Tuning a nanobody against a bacterial DUF3892 protein

The target, a bacterial DUF3892 domain-containing protein: MKIYLITQDLVHGYDTYDSAVVSAESEEDAKNIHPSECVTHIKDGMWMGTFTKGGEYEYTSRNWVSASNLDQVKVQYIGESKRGRGLILSSFNAG

The starting nanobody: QVQLVQSGGGLVQAGGSLRLSCAASVRGFHLYFMGWYRQAPGKQRELVADISPEGYTQYADSGKGRFTISRDNAKNTVYLQMNRLKPEDTAVYYCHALRRLLESIEAWGQGTQVTVSS

The site combines target strand residues, including T50, F51 and Y57, with loop residues such as S36 to C38, T52, K53 and Y59 to S61. The nanobody meets it with all three CDRs and framework residue Y37. Every structure and binding outcome here is computed, not measured.

Numbering runs sequentially along each chain, with no antibody scheme. Mutations are always in the binder, and target residues are marked as such. Each step is compared with the template, the best design so far.

If D50->E and L101->A go into the binder, is the complex predicted to be more or less stable?

Result: More stable. In CDR2, D50 only rests against target F51. Glutamate, one carbon longer, keeps that contact and hydrogen-bonds to both the side chain and backbone of target T52. In CDR3, A101 gives up most of leucine's contact with target E37. The new hydrogen bonds are a plausible source of the gain, though the mutations are not tested separately. Both enter the template.

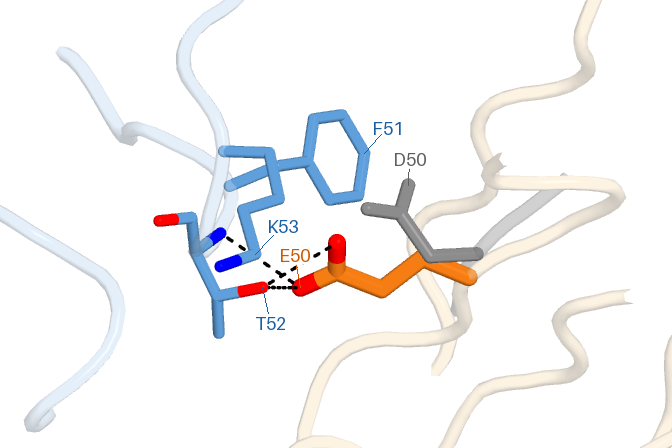
D50->E beside target F51, T52 and K53, with the old side chain gray, the new one orange and target residues blue. The close-ups each come from a single predicted structure, whose polar contacts are dashed; only those that persist from model to model count as bonds in the text.

Is predicted binding enhanced by Q58->V with L98->E?

Result: No, essentially unaltered. Valine lies against target F51 as glutamine does, and glutamate takes over leucine's contact with target T52. Binder R100 adds a hydrogen bond to target T50, without a clear benefit. The template stays as it is.

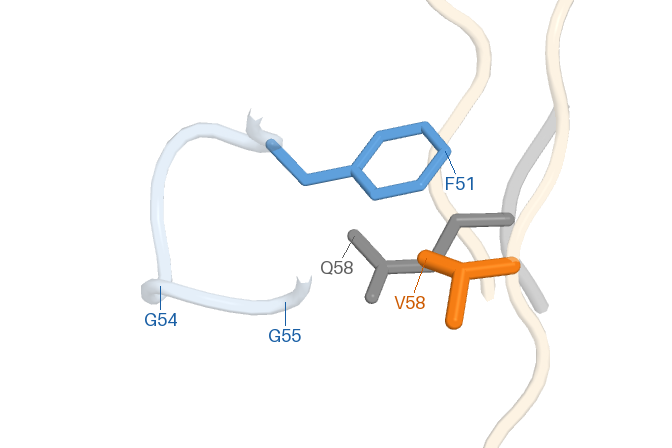
Q58->V with target F51, G54 and G55.

If we introduce Q58->T, L98->I and R100->G, should we expect the binder to improve?

Result: No, expect a decline. T58 and I98 preserve the contacts with target F51 and T52. R100, however, hydrogen-bonds to the target backbone, and glycine only grazes target E37. Losing the arginine, and loosening CDR3 with a glycine, probably outweighs new contacts from binder L47 to target K53 and binder L102 to target L87.

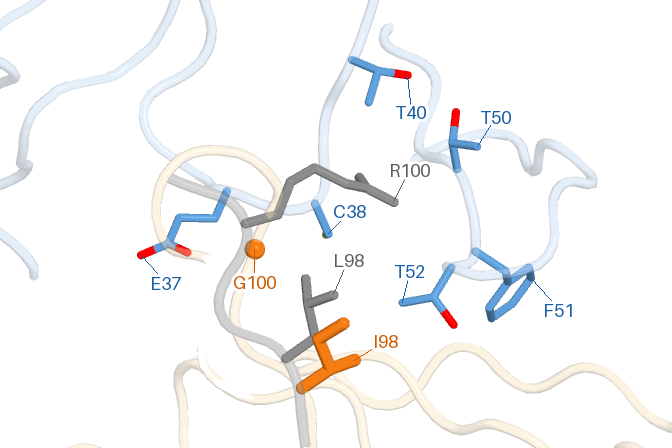
R100->G and L98->I near target E37, C38, T50, F51 and T52.

Do E50->D and Q58->D make this a weaker binder in the model?

Result: Yes, a weaker binder. D50 keeps the hydrogen bonds to target T52 here, and D58 still touches target F51, so the contacts do not explain the drop. One possibility is the cost of shielding another carboxylate from water beside an aromatic ring.

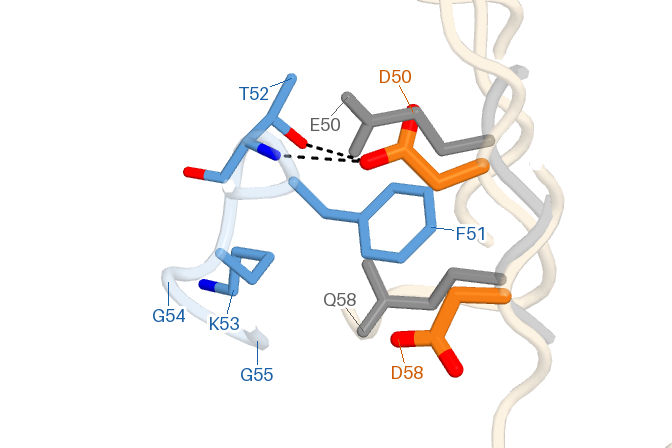
E50->D and Q58->D with target F51 through G55.

With E50->D, Q58->N and A101->V, is the modelled complex more or less stable?

Result: Much less stable. The variant has no reliable placement on the target, so only the old contacts can guide us. Both CDR2 side chains beside target F51 get shorter, including the one bonded to target T52, while a branched residue arrives near target E37. Reduced reach may be part of the problem.

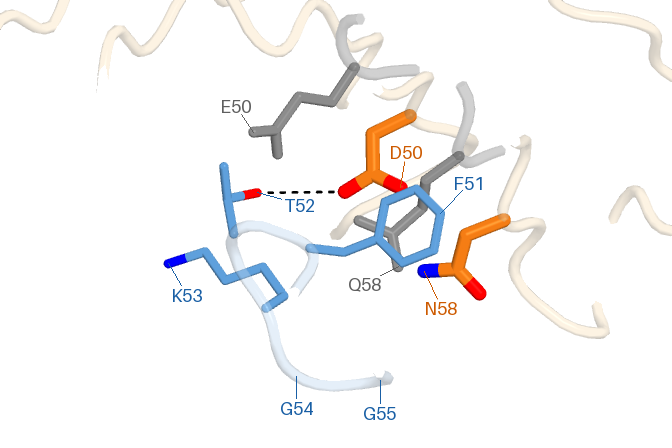
E50->D and Q58->N with target F51 through G55.

Does the variant carrying E50->Y, Y56->S and T57->R show enhanced predicted binding?

Result: No, greatly diminished, and its position on the target is uncertain. In the template, Y56 lies against target F51, Y57 and Y59, an aromatic surface that serine is too small to cover. Tyrosine at 50 puts a bulky ring where glutamate bonds to target T52. T57 only brushes target F51, so it has less to lose.

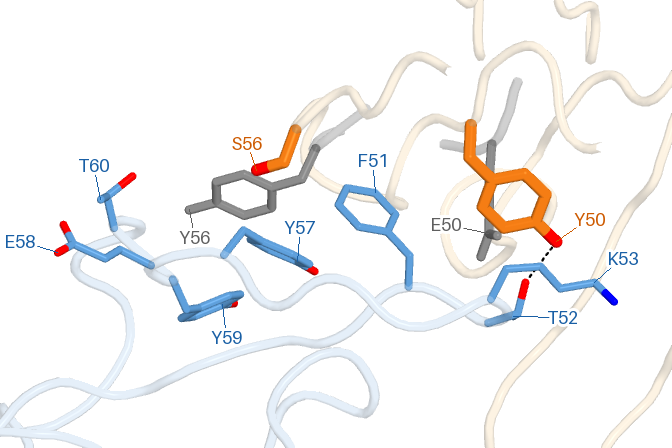
Y56->S and E50->Y with target F51 to K53 and Y57 to T60.

Should we expect an improvement from F33->S, S52->T, L98->E and E103->R?

Result: Yes, improvement expected. Threonine's extra methyl group turns the faint contact of binder residue 52 with target F51 and Y57 into proper packing. In CDR1, serine gives up most of F33's contact with target C38, F51 and T52. Meanwhile binder R100 gains contact with target C38 and hydrogen bonds to target E37 and T50, perhaps using room the ring has vacated. E98 touches target T52 as leucine does, and neither residue at 103 makes a steady contact. All four mutations join the template, with the credit undivided.

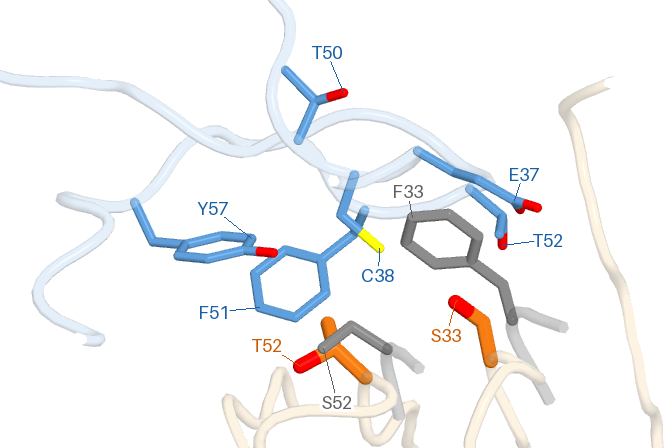
F33->S and S52->T among target E37, C38, T50, F51, T52 and Y57.

Would S33->N, E50->S, T57->N and A101->Y weaken predicted binding?

Result: Yes, they weaken it. Serine at 50 loses both hydrogen bonds to target T52 and hardly reaches target F51. Y101 still touches target E37 and L87 but loses alanine's backbone hydrogen bond to the former, and binder R100 leaves target C38. N33 gains some contact with target T52, while N57 stays peripheral. The lost hydrogen bonds are the likeliest cause.

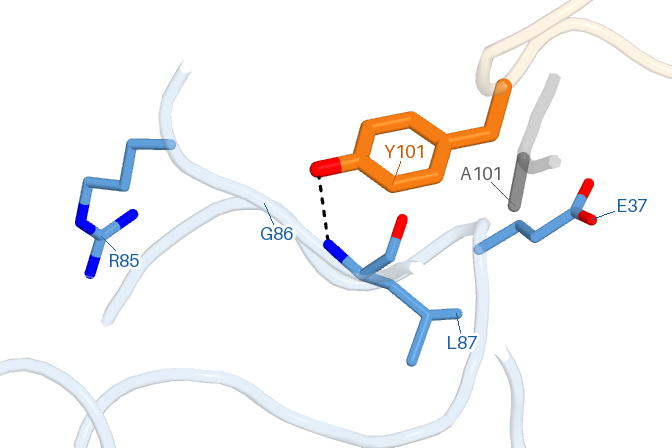
A101->Y with target E37, R85, G86 and L87.

If L31->M, Q58->V and R99->H go in, does the computed complex become more or less stable?

Result: More stable. The flexible methionine in CDR1 settles against target E37, which leucine only skims. V58 offers target F51 a nonpolar surface but drops glutamine's hydrogen bond to the backbone of target G54. H99 gives up the salt bridge to target E37, and the backbone bonds from binder R100 and A101 to that residue also go.

Better packing may compensate, since exposed polar contacts compete with water, but the contacts alone do not account for the gain. Q58->V also appears in an earlier neutral pair, so it cannot simply take the credit. All three mutations enter the template.

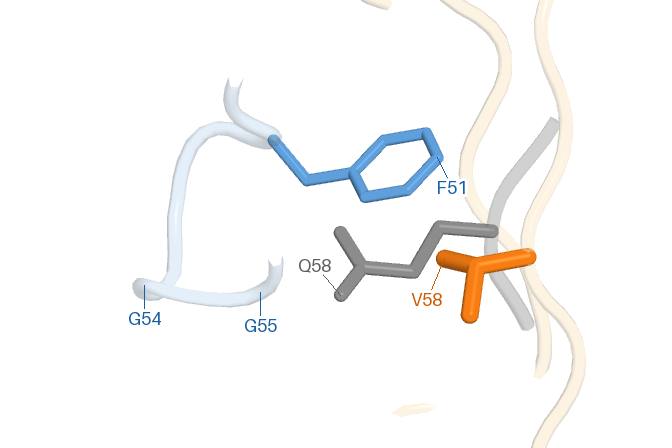
Q58->V beside target F51, G54 and G55.

Is binding predicted to be enhanced by H30->F, E50->D and V58->D?

Result: No, sharply diminished. Residue 30 has no steady target contact before or after. D50 still reaches the backbone of target T52 but loses the packing and hydrogen bond with its side chain. D58 puts a charge against target F51 in place of a hydrocarbon. This aspartate pair has now fared poorly in two templates, suggesting that it suits the patch badly.

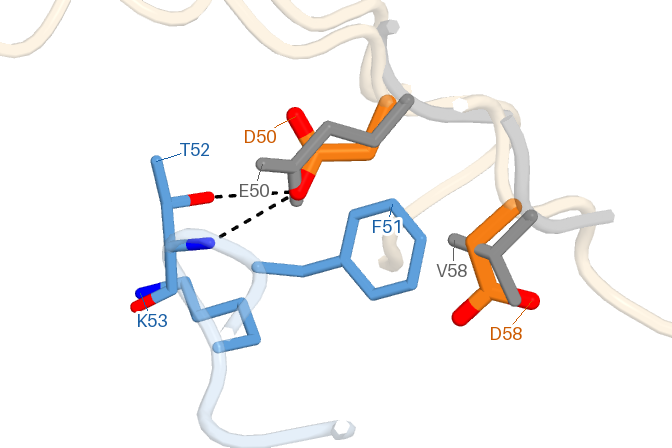
E50->D and V58->D with target F51, T52 and K53.

If we make S33->Y, T52->G and T57->N, should we expect a better binder?

Result: No, expect a steep decline, with no dependable binding geometry. Glycine removes the side chain that fits against target F51 and Y57. Tyrosine returns a large ring to position 33, where it might crowd binder R100. T57 has only a glancing contact with target F51 to give up.

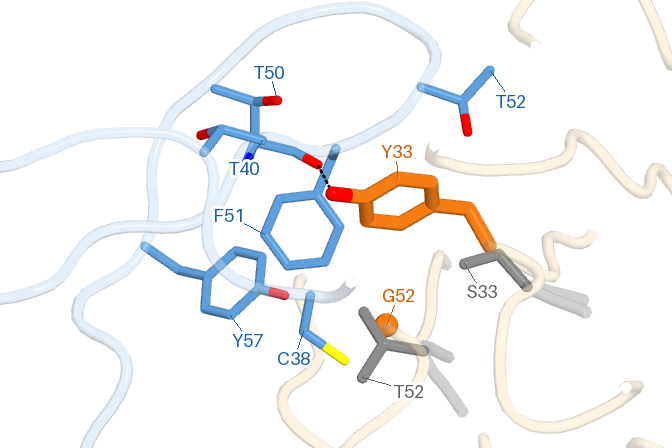
S33->Y and T52->G near target C38, T50, F51, T52 and Y57.

Do E50->R and V58->T leave us with a weaker predicted binder?

Result: Yes, far weaker, and the model cannot settle on a complex. Arginine replaces a hydrogen-bond acceptor at target T52 with a longer, positive donor, close to target K53. Threonine keeps valine's shape beside target F51 but adds a hydroxyl. The charge reversal looks the more disruptive, though it is not isolated.

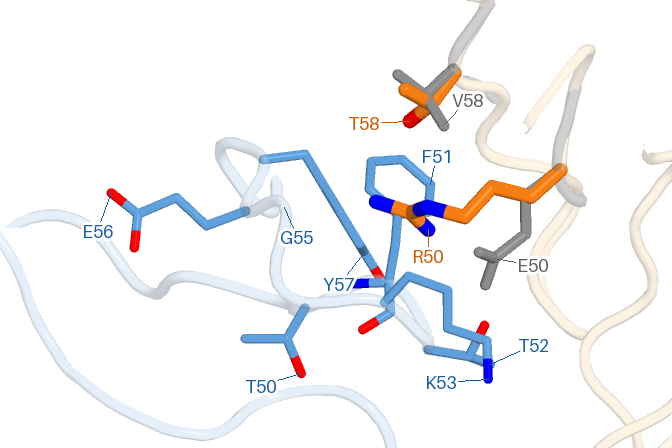
E50->R and V58->T laid onto the template's pose, with target T50 to K53 and G55 to Y57.

Would S33->G, T57->Y and R100->F make the predicted complex more or less stable?

Result: Much less stable, with no trustworthy pose. R100 touches target C38 and hydrogen-bonds to the backbone and side chain of target T50. A phenylalanine side chain cannot make such bonds, which fits the earlier decline with glycine here. S33 and T57 touch the target only lightly, although changing them could alter the shape of their loops.

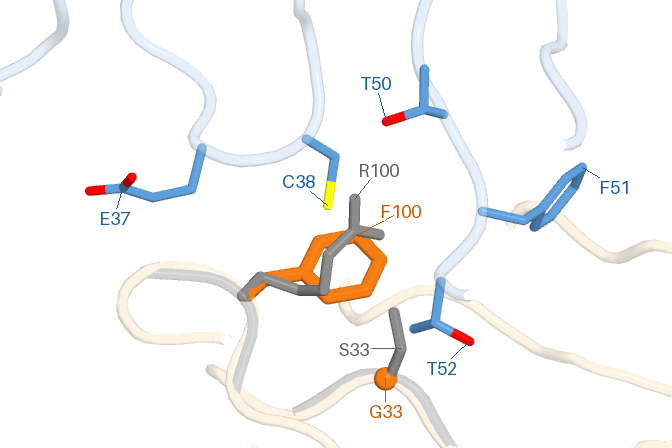
R100->F and S33->G laid onto the template's pose, near target E37, C38 and T50 to T52.

Do T52->F and Y56->M enhance modelled binding?

Result: No, it is greatly diminished, and the docking becomes uncertain. Phenylalanine may be too large for threonine's place against target F51 and Y57. Methionine is hydrophobic but lacks the ring and hydroxyl of Y56, which contacts three target aromatics and hydrogen-bonds to target T60 and S61.

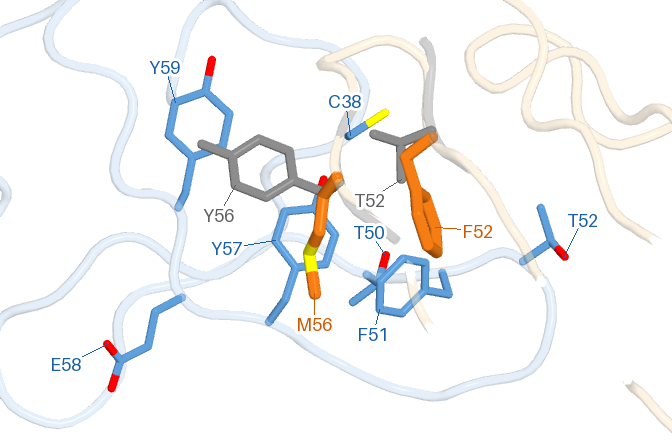
Y56->M and T52->F laid onto the template's pose, with target C38, T50 to T52 and Y57 to Y59.

With S33->T, A101->L and R103->N, should we expect the binder to improve?

Result: No, expect a large decline, without a convincing bound structure. In this template R103 hydrogen-bonds to the backbone of target T52, which the shorter asparagine may not reach. The other mutations add bulk near target T52 and E37. The starting design accommodates leucine at 101, so a clash there is not an obvious explanation.

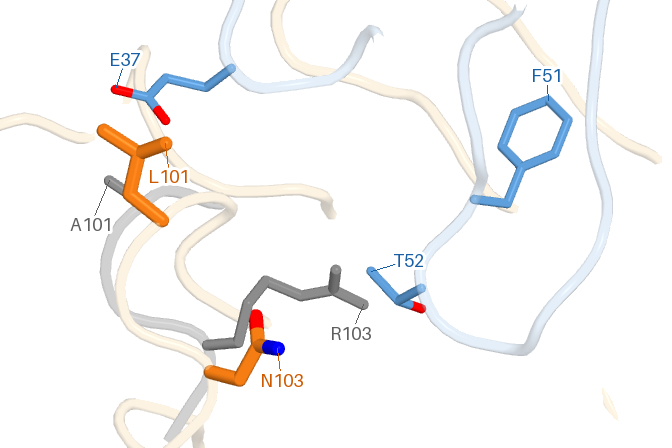
A101->L and R103->N laid onto the template's pose, with target E37, F51 and T52.

Is the binder predicted to be weaker with T52->I, P53->Y, E54->G and Y56->F?

Result: Yes, much weaker, and no clear binding mode emerges. Glycine removes E54's hydrogen bonds to target S36 and Y59, and phenylalanine keeps the ring at 56 but loses its hydroxyl. Larger residues replace P53 at target C38 and binder T52 at target F51 and Y57. With so much of CDR2 altered, no single mutation can be blamed.

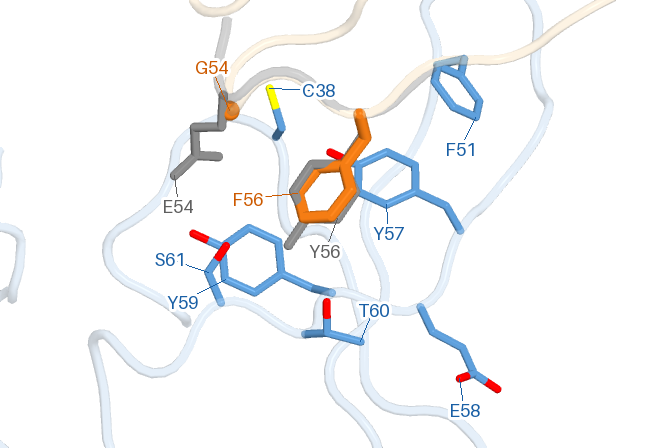
Y56->F and E54->G laid onto the template's pose, with target C38, F51 and Y57 to S61.

If T52->S, Y56->L and E98->T go into the binder, is the complex expected to be more or less stable?

Result: Far less stable, and its arrangement cannot be predicted with confidence. Serine removes the methyl group near target F51 and Y57, leucine lacks tyrosine's flat ring and hydroxyl, and threonine shortens the side chain facing target T52. Earlier templates dock with serine at 52, so losing Y56 seems the stronger suspect.

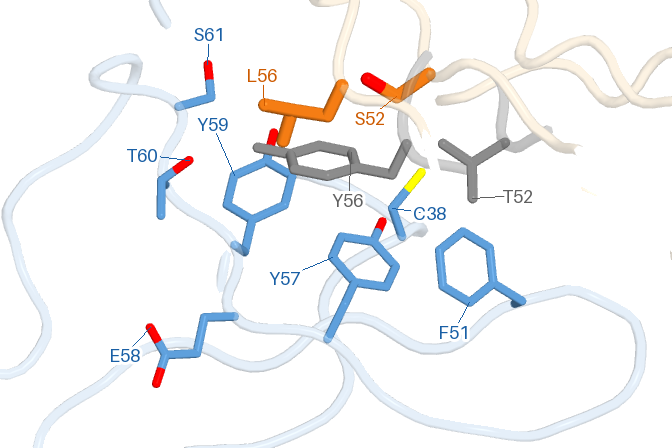
Y56->L and T52->S with target C38, F51 and Y57 to S61.

The best design is the template formed at step nine. It carries L31->M, F33->S, D50->E, S52->T, Q58->V, L98->E, R99->H, L101->A and E103->R. It is predicted to bind far better than the start, though confidence in its interface is only moderate.

The final sequence: QVQLVQSGGGLVQAGGSLRLSCAASVRGFHMYSMGWYRQAPGKQRELVAEITPEGYTVYADSGKGRFTISRDNAKNTVYLQMNRLKPEDTAVYYCHAEHRALRSIEAWGQGTQVTVSS

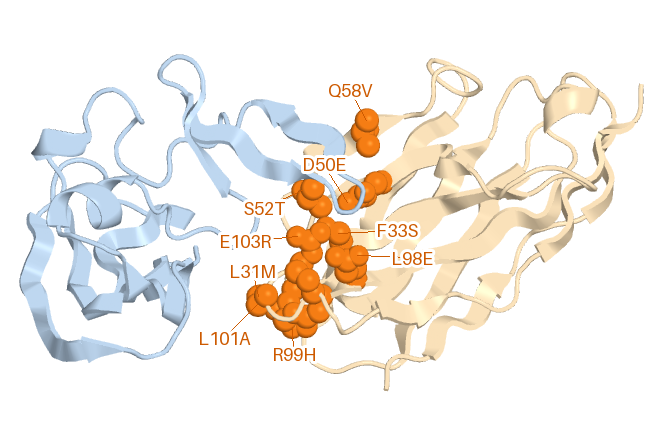
The final complex, with the target pale blue, the binder pale orange and side chains that differ from the start as orange spheres.

The predictions favor a binder that surrounds target F51 with CDR2 and hydrogen-bonds to its neighbors. That means glutamate at 50 to reach target T52, a compact threonine at 52 against target F51 and Y57, and valine or glutamine at 58. Tyrosine at 56 covers the target's aromatic patch and bonds to target T60 and S61, while P53 meets target C38 and E54 bonds to target S36 and Y59.

In CDR3, the predictions favor arginine at 100 for target T50 and C38, with R103 and E98 at target T52. A small serine at 33 goes with this arrangement, binder M31 and A101 rest on target E37, and framework Y37 lies against target K53. A salt bridge to target E37 appears dispensable.

The designs predicted to lose ground replace E50, Y56 or R100, pair aspartates at 50 and 58, move away from threonine at 52, or enlarge 33 and 101. Since these mutations always arrive in groups, each is a warning drawn from a pattern rather than an isolated effect.